# A minibinder at the strand edge of a DUF3806 domain-containing protein

The surface covered by this 68-residue minibinder consisted of an exposed β-strand edge, a largely hydrophobic groove between that strand and a helix, and nearby loops. It belonged to a DUF3806 domain-containing protein from Pseudomonadota.

Target sequence: MTQSIETLNEEDIQRIEAHREWVVGHFEDAKGYEPLSAKLRVIQAVLDNGWAEKTETWKLQSLGIALGDALVQEMPQLSWVAVEDEFGRDPALRWLETTVLIFPLTAISKRVEDDVAVDAFEMFGGFLKTINDVIQSADP

Starting binder: RRLEEYFRKEINGFTVLVFTRELLEKYMKELEEEGDEEAKEELEEVKEIYENLLKQFGERDVQFVRIQ

Modelled complex:
């Protein structure tokens, strides 16, 4: 259902960087964000401590960006792209040069807004499993 | 949205939307057979999606997958 898959423009980069900076700011210094498990732990800490409330969509989406960063770190075949359709333009992850797209930006916010509990490590593992399941189906 | 519900799957607790050229053509045929005003409007949207896929990827059978 995508209309175009594009490289990130300057606005896309600034949007992603703003979200990332908000998450990184929860560490004593920026290096604390670099380990993969640290990204997942800070997501969980933000949720557990109520530092991003249900109505604070932008903050919840910052957690989605951090989740996406963890996915790219684990699966280097993923890359940040912009996906534009008739309803808007959002950052997403693309597997290699295929048409497999992952949308972590709203993954956490949608669940929190629906009162679904989020375990960041479980969600990360679920994304990995689902991506692998999908790419194996597309490649037989 | 009607399009999303038609192609929606649930995999590992995620909503997965799978689009192929074949499935879109099948859906467009079903909308033509329904023929009411809602179906005609949906058909126009689906035709635009179909044409954009052909423009971007040609006539190859491309599977579009969105995991969310």
């Amino acid at each position: 259902m995508t209309q175009s898959i594009e490289t990130l423009n300057e606005e896309d980069i600034q949007r992603i960087e703003a979200h990332r900076e908000w998450v990184v700011g929860h560490f004593e210094d920026a290096k604390g964000y670099e380990p993969l498990s640290a990204k997942l732990r800070v997501i969980q800490a933000v949720l557990d401590n109520g530092w991003a409330e249900k109505t604070e969509t932008w903050k919840l989406q910052s957690l989605g960006i951090a989740l996406g960063d963890a996915l790219v770190q684990e699966m280097p075949q993923l890359s940040w792209v912009a996906v534009e359709d008739e309803f808007g333009r959002d950052p997403a992850l693309r597997w290699l040069e295929t048409t497999v797209l992952i949308f972590p930006l709203t993954a956490i916010s949608k669940r929190v807004e629906d009162d679904v509990a989020v375990d960041a490590f479980e969600m990360f593992g679920g994304f990995l499993k689902t991506i692998n399941d999908v790419i194996q189906s597309a490649d037989p | 949205r009607r399009l999303e519900e038609y192609f929606r799957k649930e995999i590992n607790g995620f909503t997965v939307l799978v689009f192929t050229r074949e499935l879109l053509e099948k859906y467009m045929k079903e909308l033509e057979e329904e023929g009411d005003e809602e179906a005609k409007e949906e058909l126009e949207e689906v035709k635009e999606i179909y044409e954009n896929l052909l423009k971007q990827f040609g006539e190859r059978d491309v599977q579009f997958v969105r995991i969310q």

All structures and binding outcomes here were computed predictions, not measurements.

At the start, the binder's third strand paired with the target's edge, V65 and I67 making backbone hydrogen bonds along target T99, L101 and F103. Binder residues 11 to 14 lay against the target helix around T130. Each step changed the template, meaning the best design up to that point.

## Step 1: V65Y

Binder V65, in the pairing strand, rested against target V100 and V134. The V65Y mutant was classed as neutral for predicted affinity and was not kept. Tyrosine preserved the backbone bonds and also reached target A138, suggesting room for a ring without much reward.

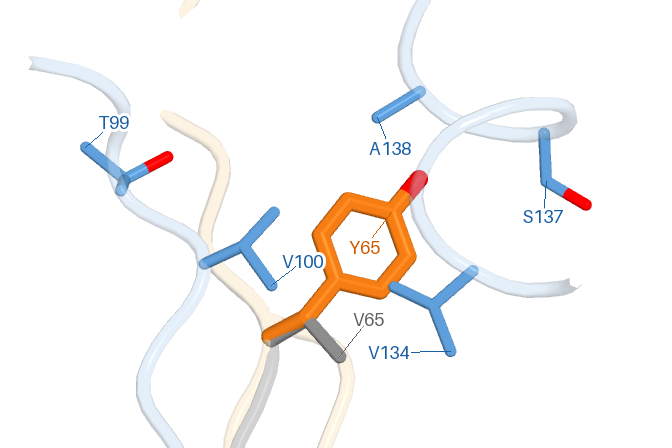
V65Y beside target V100, V134 and A138, with the old side chain gray, the new one orange and target residues blue. Each close-up shows one of several predicted models, with close polar atoms joined by dashes; a bond that most other predictions lack is treated as absent in the text.

## Step 2: N12D+F14T+V62L+R66L

Binder loop residue N12 hydrogen-bonded to target T130 and D133, and second-strand F14 covered target R111, M123, G126 and F127. Binder V62 grazed target T99, while R66 formed a salt bridge with target D85. The predicted verdict was an impaired binder. No reliable bound arrangement emerged. Repulsion between the new aspartate and target D133 may have contributed, but no change was isolated.

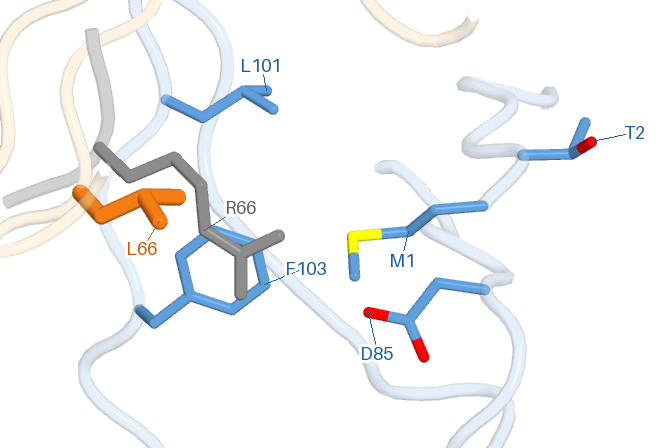
R66L near target D85, L101 and F103.

## Step 3: N52D

N52, in the binder's third helix, had no lasting target contact. With N52D, modelled association was on par with the template, which stayed unchanged. The aspartate only brushed target T2, probably too lightly for its charge to matter.

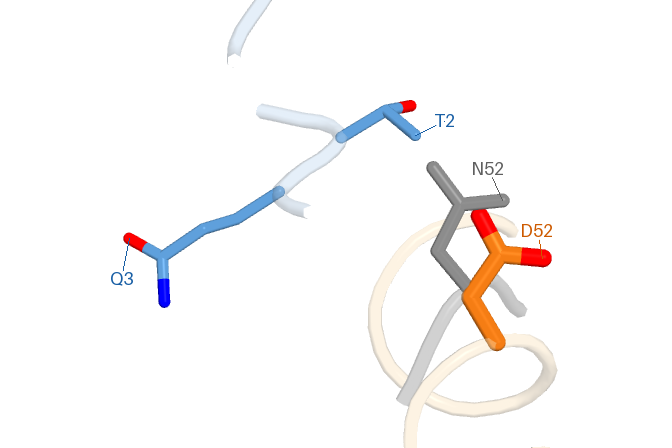
N52D near target T2 and Q3.

## Step 4: V62K

V62, in the loop before the binder's pairing strand, lightly touched target T99. In this binder, V62K left predicted binding about the same and was not retained. The lysine found no stable partner and presumably faced solvent.

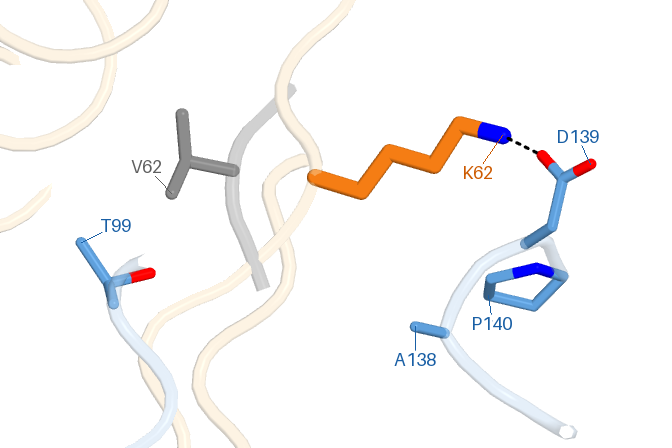
V62K with target T99, A138, D139 and P140.

## Step 5: R66Q

Binder R66, in the pairing strand, bridged to target D85 and leaned on target F103. The R66Q mutant was computed to be affinity-neutral and was set aside. Glutamine kept the ring contact and hydrogen-bonded to target Q3, while binder E48 met target T2. The salt bridge thus appeared replaceable, perhaps because these contacts compensated.

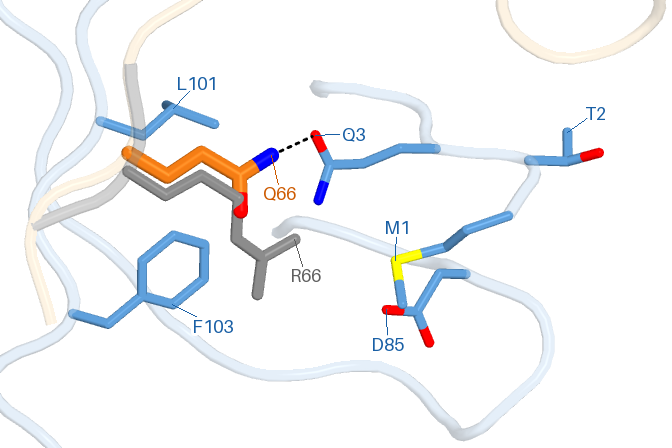
R66Q among target Q3, D85 and F103.

## Step 6: F19L+V65I

F19, in the binder's second strand, touched target M1, and binder V65 touched target V100 and V134. The prediction for F19L+V65I was an equivalent binder, so the template stood. Both replacements kept those partners, and binder F64 gained contact with target L101. These hydrophobic substitutes apparently did much the same work.

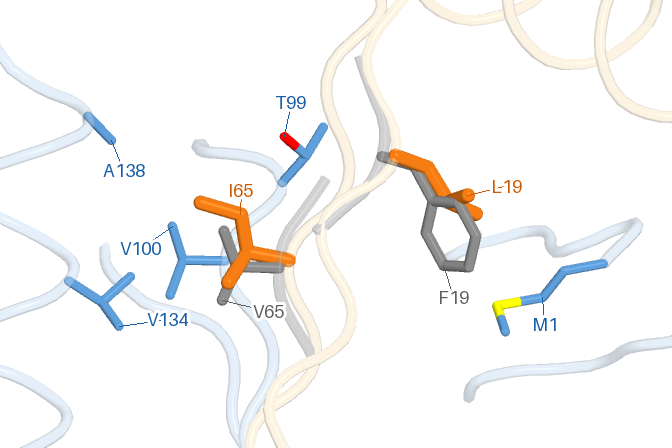
V65I and F19L with target M1, V100 and V134.

## Step 7: F14N+N52D+R60S+Q63G

Binder F14 spread over target R111, M123, G126 and F127. Helical N52 and loop residue R60 lacked steady partners, while binder Q63 made a backbone hydrogen bond to target T99. For the binder carrying all four changes, predicted association was favored, and it became the template.

N14 covered less surface, but touched target F127 and hydrogen-bonded to target T130, as did the backbone of binder I11. Binder G63 kept its backbone bond, D52 grazed target T2, and S60 stayed free. The added polar bonds offered a plausible explanation, although glycine might also have relaxed the loop.

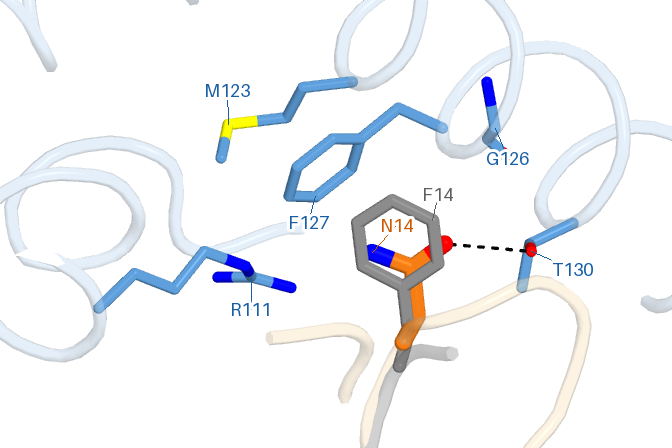
F14N against target R111, M123, G126, F127 and T130.

## Step 8: E4M+V16Y+V65T+R66Y

E4, in the binder's first helix, had no steady contact, and second-strand V16 skimmed target T130 and V134. Binder V65 lay on target V100 and V134, while R66 engaged target Q3, D85 and F103. Together, the changes sharply reduced predicted binding. The complex could not be placed with confidence. A hydroxyl in the hydrophobic site at 65, or crowding from the tyrosines, could have been responsible.

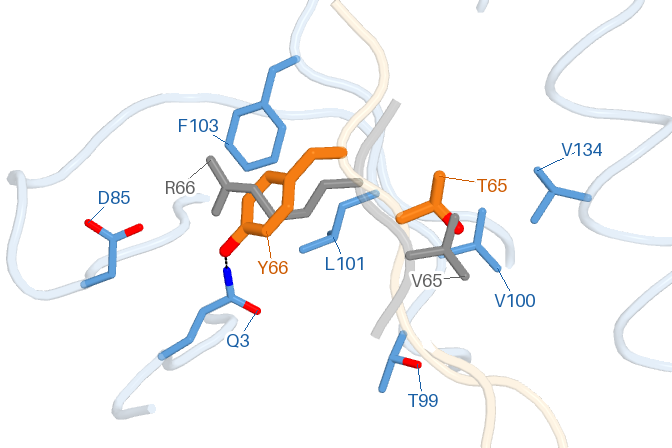
V65T and R66Y with target D85, V100, F103 and V134.

## Step 9: N12K+N14Q

Both binder asparagines hydrogen-bonded to target T130, and N12 also engaged target K129 and D133. The N12K+N14Q mutant was classed as strongly affinity-reducing in the prediction. Its position on the target was uncertain. Longer side chains may have overshot the hydrogen-bond geometry, and lysine would have brought positive charge near target K129.

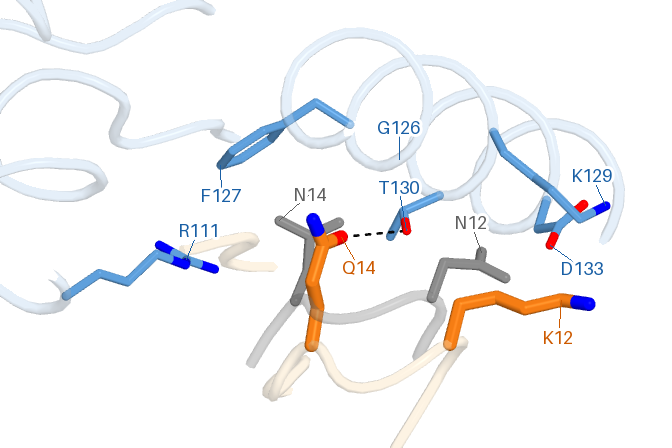
N14Q and N12K near target K129, T130 and D133.

## Step 10: E22K

E22, in the binder's second helix, lay away from the interface. The computed verdict on E22K was an equivalent binder, and the change was dropped. Lysine likewise found no partner, though binder N12 picked up target G126. The charge reversal was probably too remote to count.

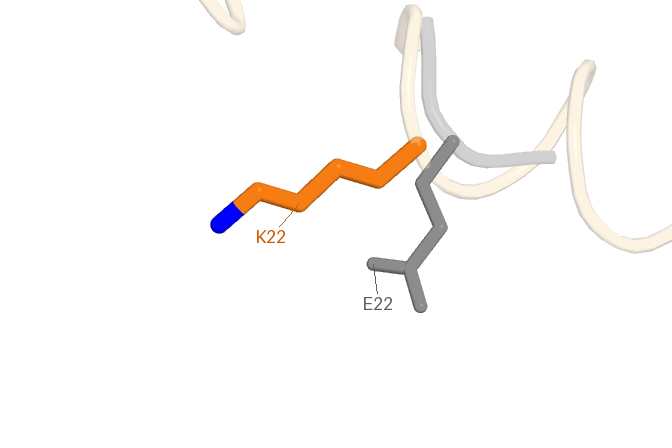
E22K, with no target residue near enough to draw.

## Step 11: I11G+E45F+R66Q+I67E

Binder I67 sat in the groove among target I102, F127, T130, I131 and V134, next to R66 and its bridge to target D85. First-strand I11 rested on target T130, and third-helix E45 lay near the like-charged target E86. With these four changes, modelled association was heavily disfavored relative to the template. No dependable complex resulted. Since R66Q had been tolerated earlier, suspicion fell on the others, especially I67E, because burying a carboxylate among hydrophobic groups is costly.

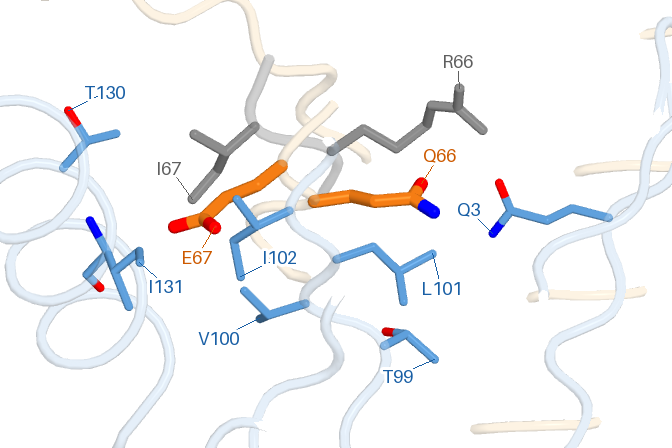
I67E and R66Q, laid onto the earlier design's pose, with target Q3, I102, T130 and I131.

## Step 12: V62K

In the current template, binder loop residue V62 just reached target A138. Here V62K boosted predicted binding and was carried forward. Lysine made the same marginal contact, so the contacts did not explain the gain. Its neutral showing in step 4 suggested dependence on the intervening changes, perhaps neighboring S60 and G63.

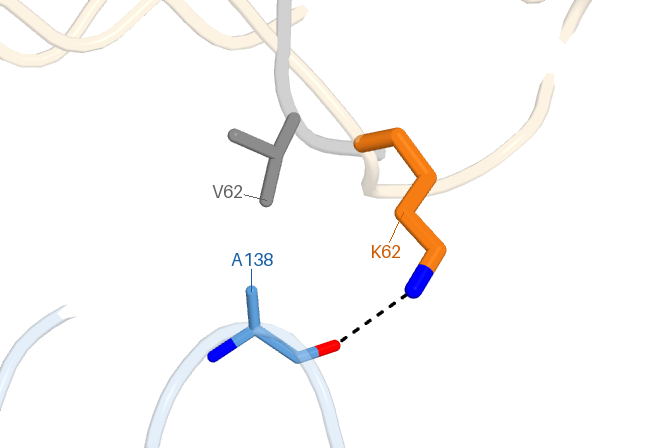
V62K beside target A138.

## Step 13: E48S+F64N+I67L+Q68I

E48, in the binder's third helix, hydrogen-bonded to the backbone of target M1. Along the pairing strand, F64 touched target T99, I67 filled the groove, and Q68 touched target F103. This mutant was predicted to be strongly affinity-reducing. No trustworthy binding mode was found. Leucine's different branching or loss of the ring at 64 might have unsettled the strand, but the effects could not be separated.

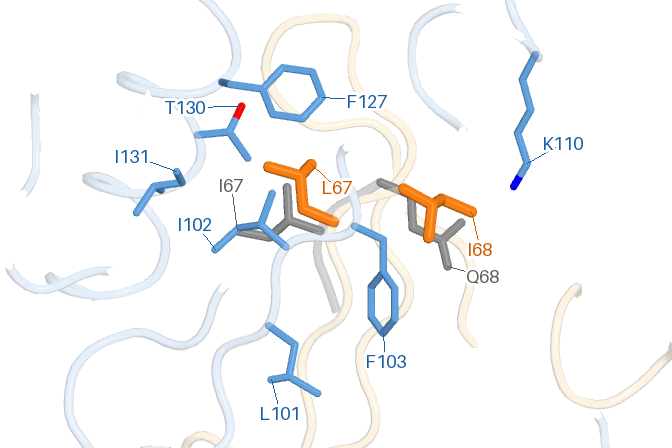
I67L and Q68I with target I102, F103, F127 and I131.

## Step 14: N14L+F57G+K62F+V65Y

Binder N14 hydrogen-bonded to target T130, third-helix F57 leaned on target T99, K62 grazed target A138, and V65 met target V100 and V134. The modelled verdict on this variant was an impaired binder.

F62 spread across target T98, V100, A138 and D139, and Y65 reached target A138. However, L14 packed without the hydrogen bond, G57 lost contact, and binder G13 lost its backbone bond to target R111. Those losses, perhaps with a helix weakened by glycine, seemed to outweigh the extra packing.

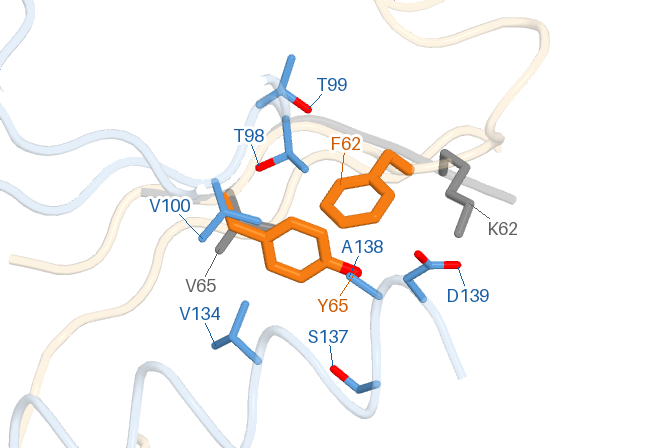
V65Y and K62F near target T98, V100, V134 and A138.

## Step 15: V65Y+Q68F

In the pairing strand, binder V65 contacted target V100 and V134, and terminal Q68 lay on target F103. With V65Y+Q68F, computed association was favored over the template, and both changes were adopted. Y65 added target A138, while F68 set an aromatic ring against target F103. Because V65Y alone had been neutral, that ring contact was an attractive explanation, although the earlier test used a different template.

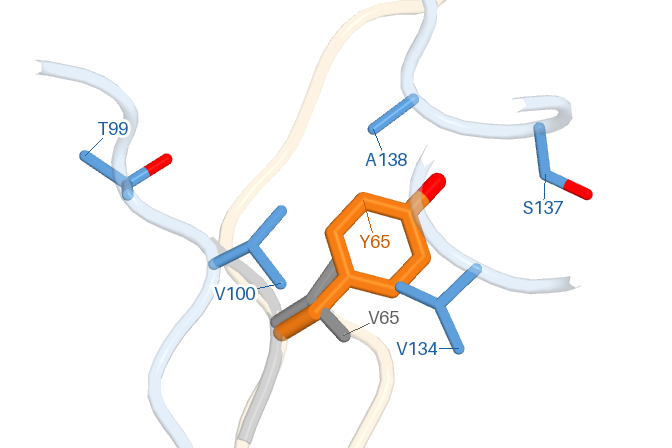
V65Y with target V100, V134, S137 and A138.

## Step 16: I49R+D52I

Neither I49 nor D52, both in the binder's third helix, held a steady target contact in this template. I49R+D52I greatly reduced predicted binding. R49 brushed target M1 and E86, and I52 met target T2. Binder Q56 and F64 gained contacts at the target's N-terminus, while E45 left target E86. These apparently benign contacts did not explain the loss, though they hinted at a shifted fit.

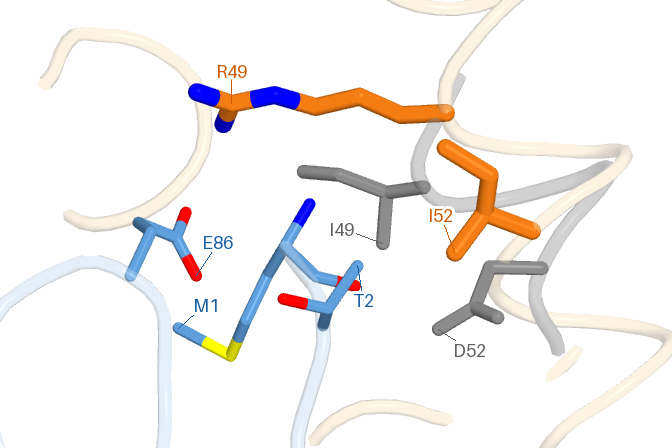
I49R and D52I near target M1, T2 and E86, with the old binder laid onto the new pose.

## Step 17: F68S

F68, the binder's last residue, rested on target F103. The F68S mutant was classed as neutral for predicted affinity, so phenylalanine stayed. Serine hydrogen-bonded to target K110 instead. One interaction apparently replaced another, arguing against any strict need for a ring here.

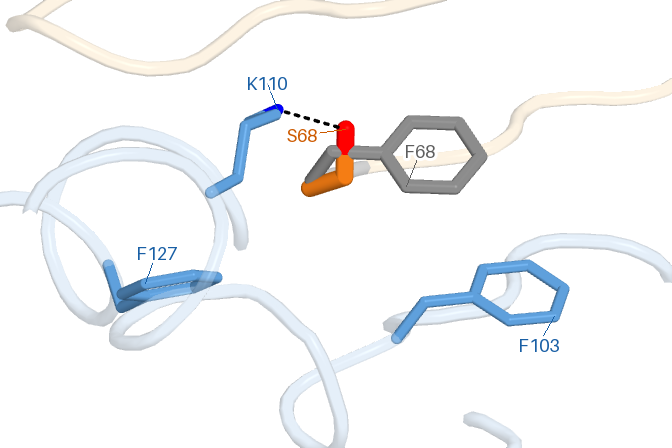
F68S with target F103, K110 and F127.

## Step 18: N12S+I49D

Binder loop residue N12 touched target K129 and hydrogen-bonded to target T130 and D133, whereas helical I49 had no regular partner. The prediction for N12S+I49D was a severely impaired binder. Serine kept the packing but lost the hydrogen bonds, and D49 skimmed target M1. Binder V16 met target V134, F64 met target M1, and E45 again left target E86. The missing bonds probably mattered, and charge at 49 may have disturbed the helix's packing.

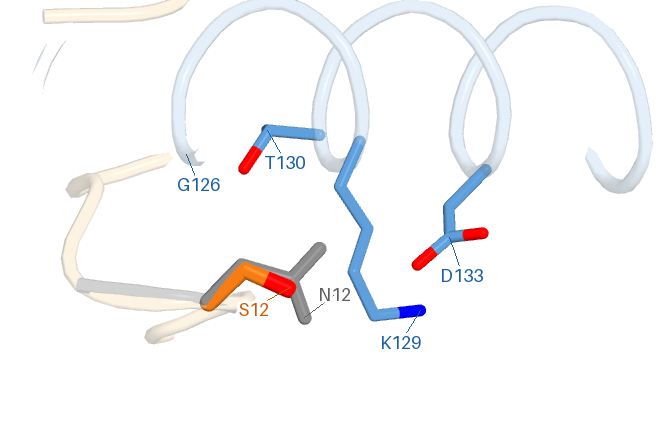
N12S beside target G126, K129, T130 and D133.

## The resulting design

The best design came from step 15 and carried F14N+N52D+R60S+V62K+Q63G+V65Y+Q68F. Its predicted binding was far better than that of the start, and its interface was modelled with confidence.

Final binder: RRLEEYFRKEINGNTVLVFTRELLEKYMKELEEEGDEEAKEELEEVKEIYEDLLKQFGESDKGFYRIF

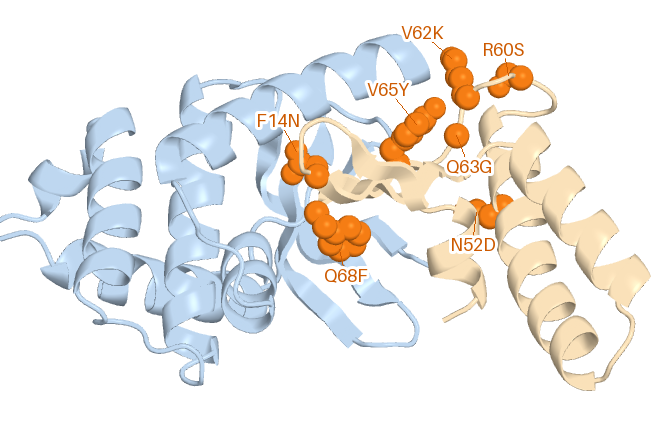
The whole final complex, with the target pale blue, the binder pale orange and side chains differing from the start as orange spheres.

## What this target wants from a binder

The predictions favored a binder strand paired with target T99, L101 and F103, with isoleucine at 67 filling the adjoining groove. Binder position 65 accepted valine, isoleucine or tyrosine, each offering nonpolar surface to target V100 and V134. Arginine or glutamine served at 66, and phenylalanine or serine at 68. Lysine at 62 helped only in the later template.

Against the target helix, the favored designs used short, neutral amides: binder N12 bonded to target T130 and D133, and binder N14 to target T130. Every variant that replaced N12, N14 or I67, or put a charge at binder position 49, lost predicted affinity, although each carried other changes too. The predictions therefore favored keeping those asparagines and the groove isoleucine, avoiding charge at 49 and 67, and not trading well-placed hydrogen bonds for extra hydrophobic contact at the rim.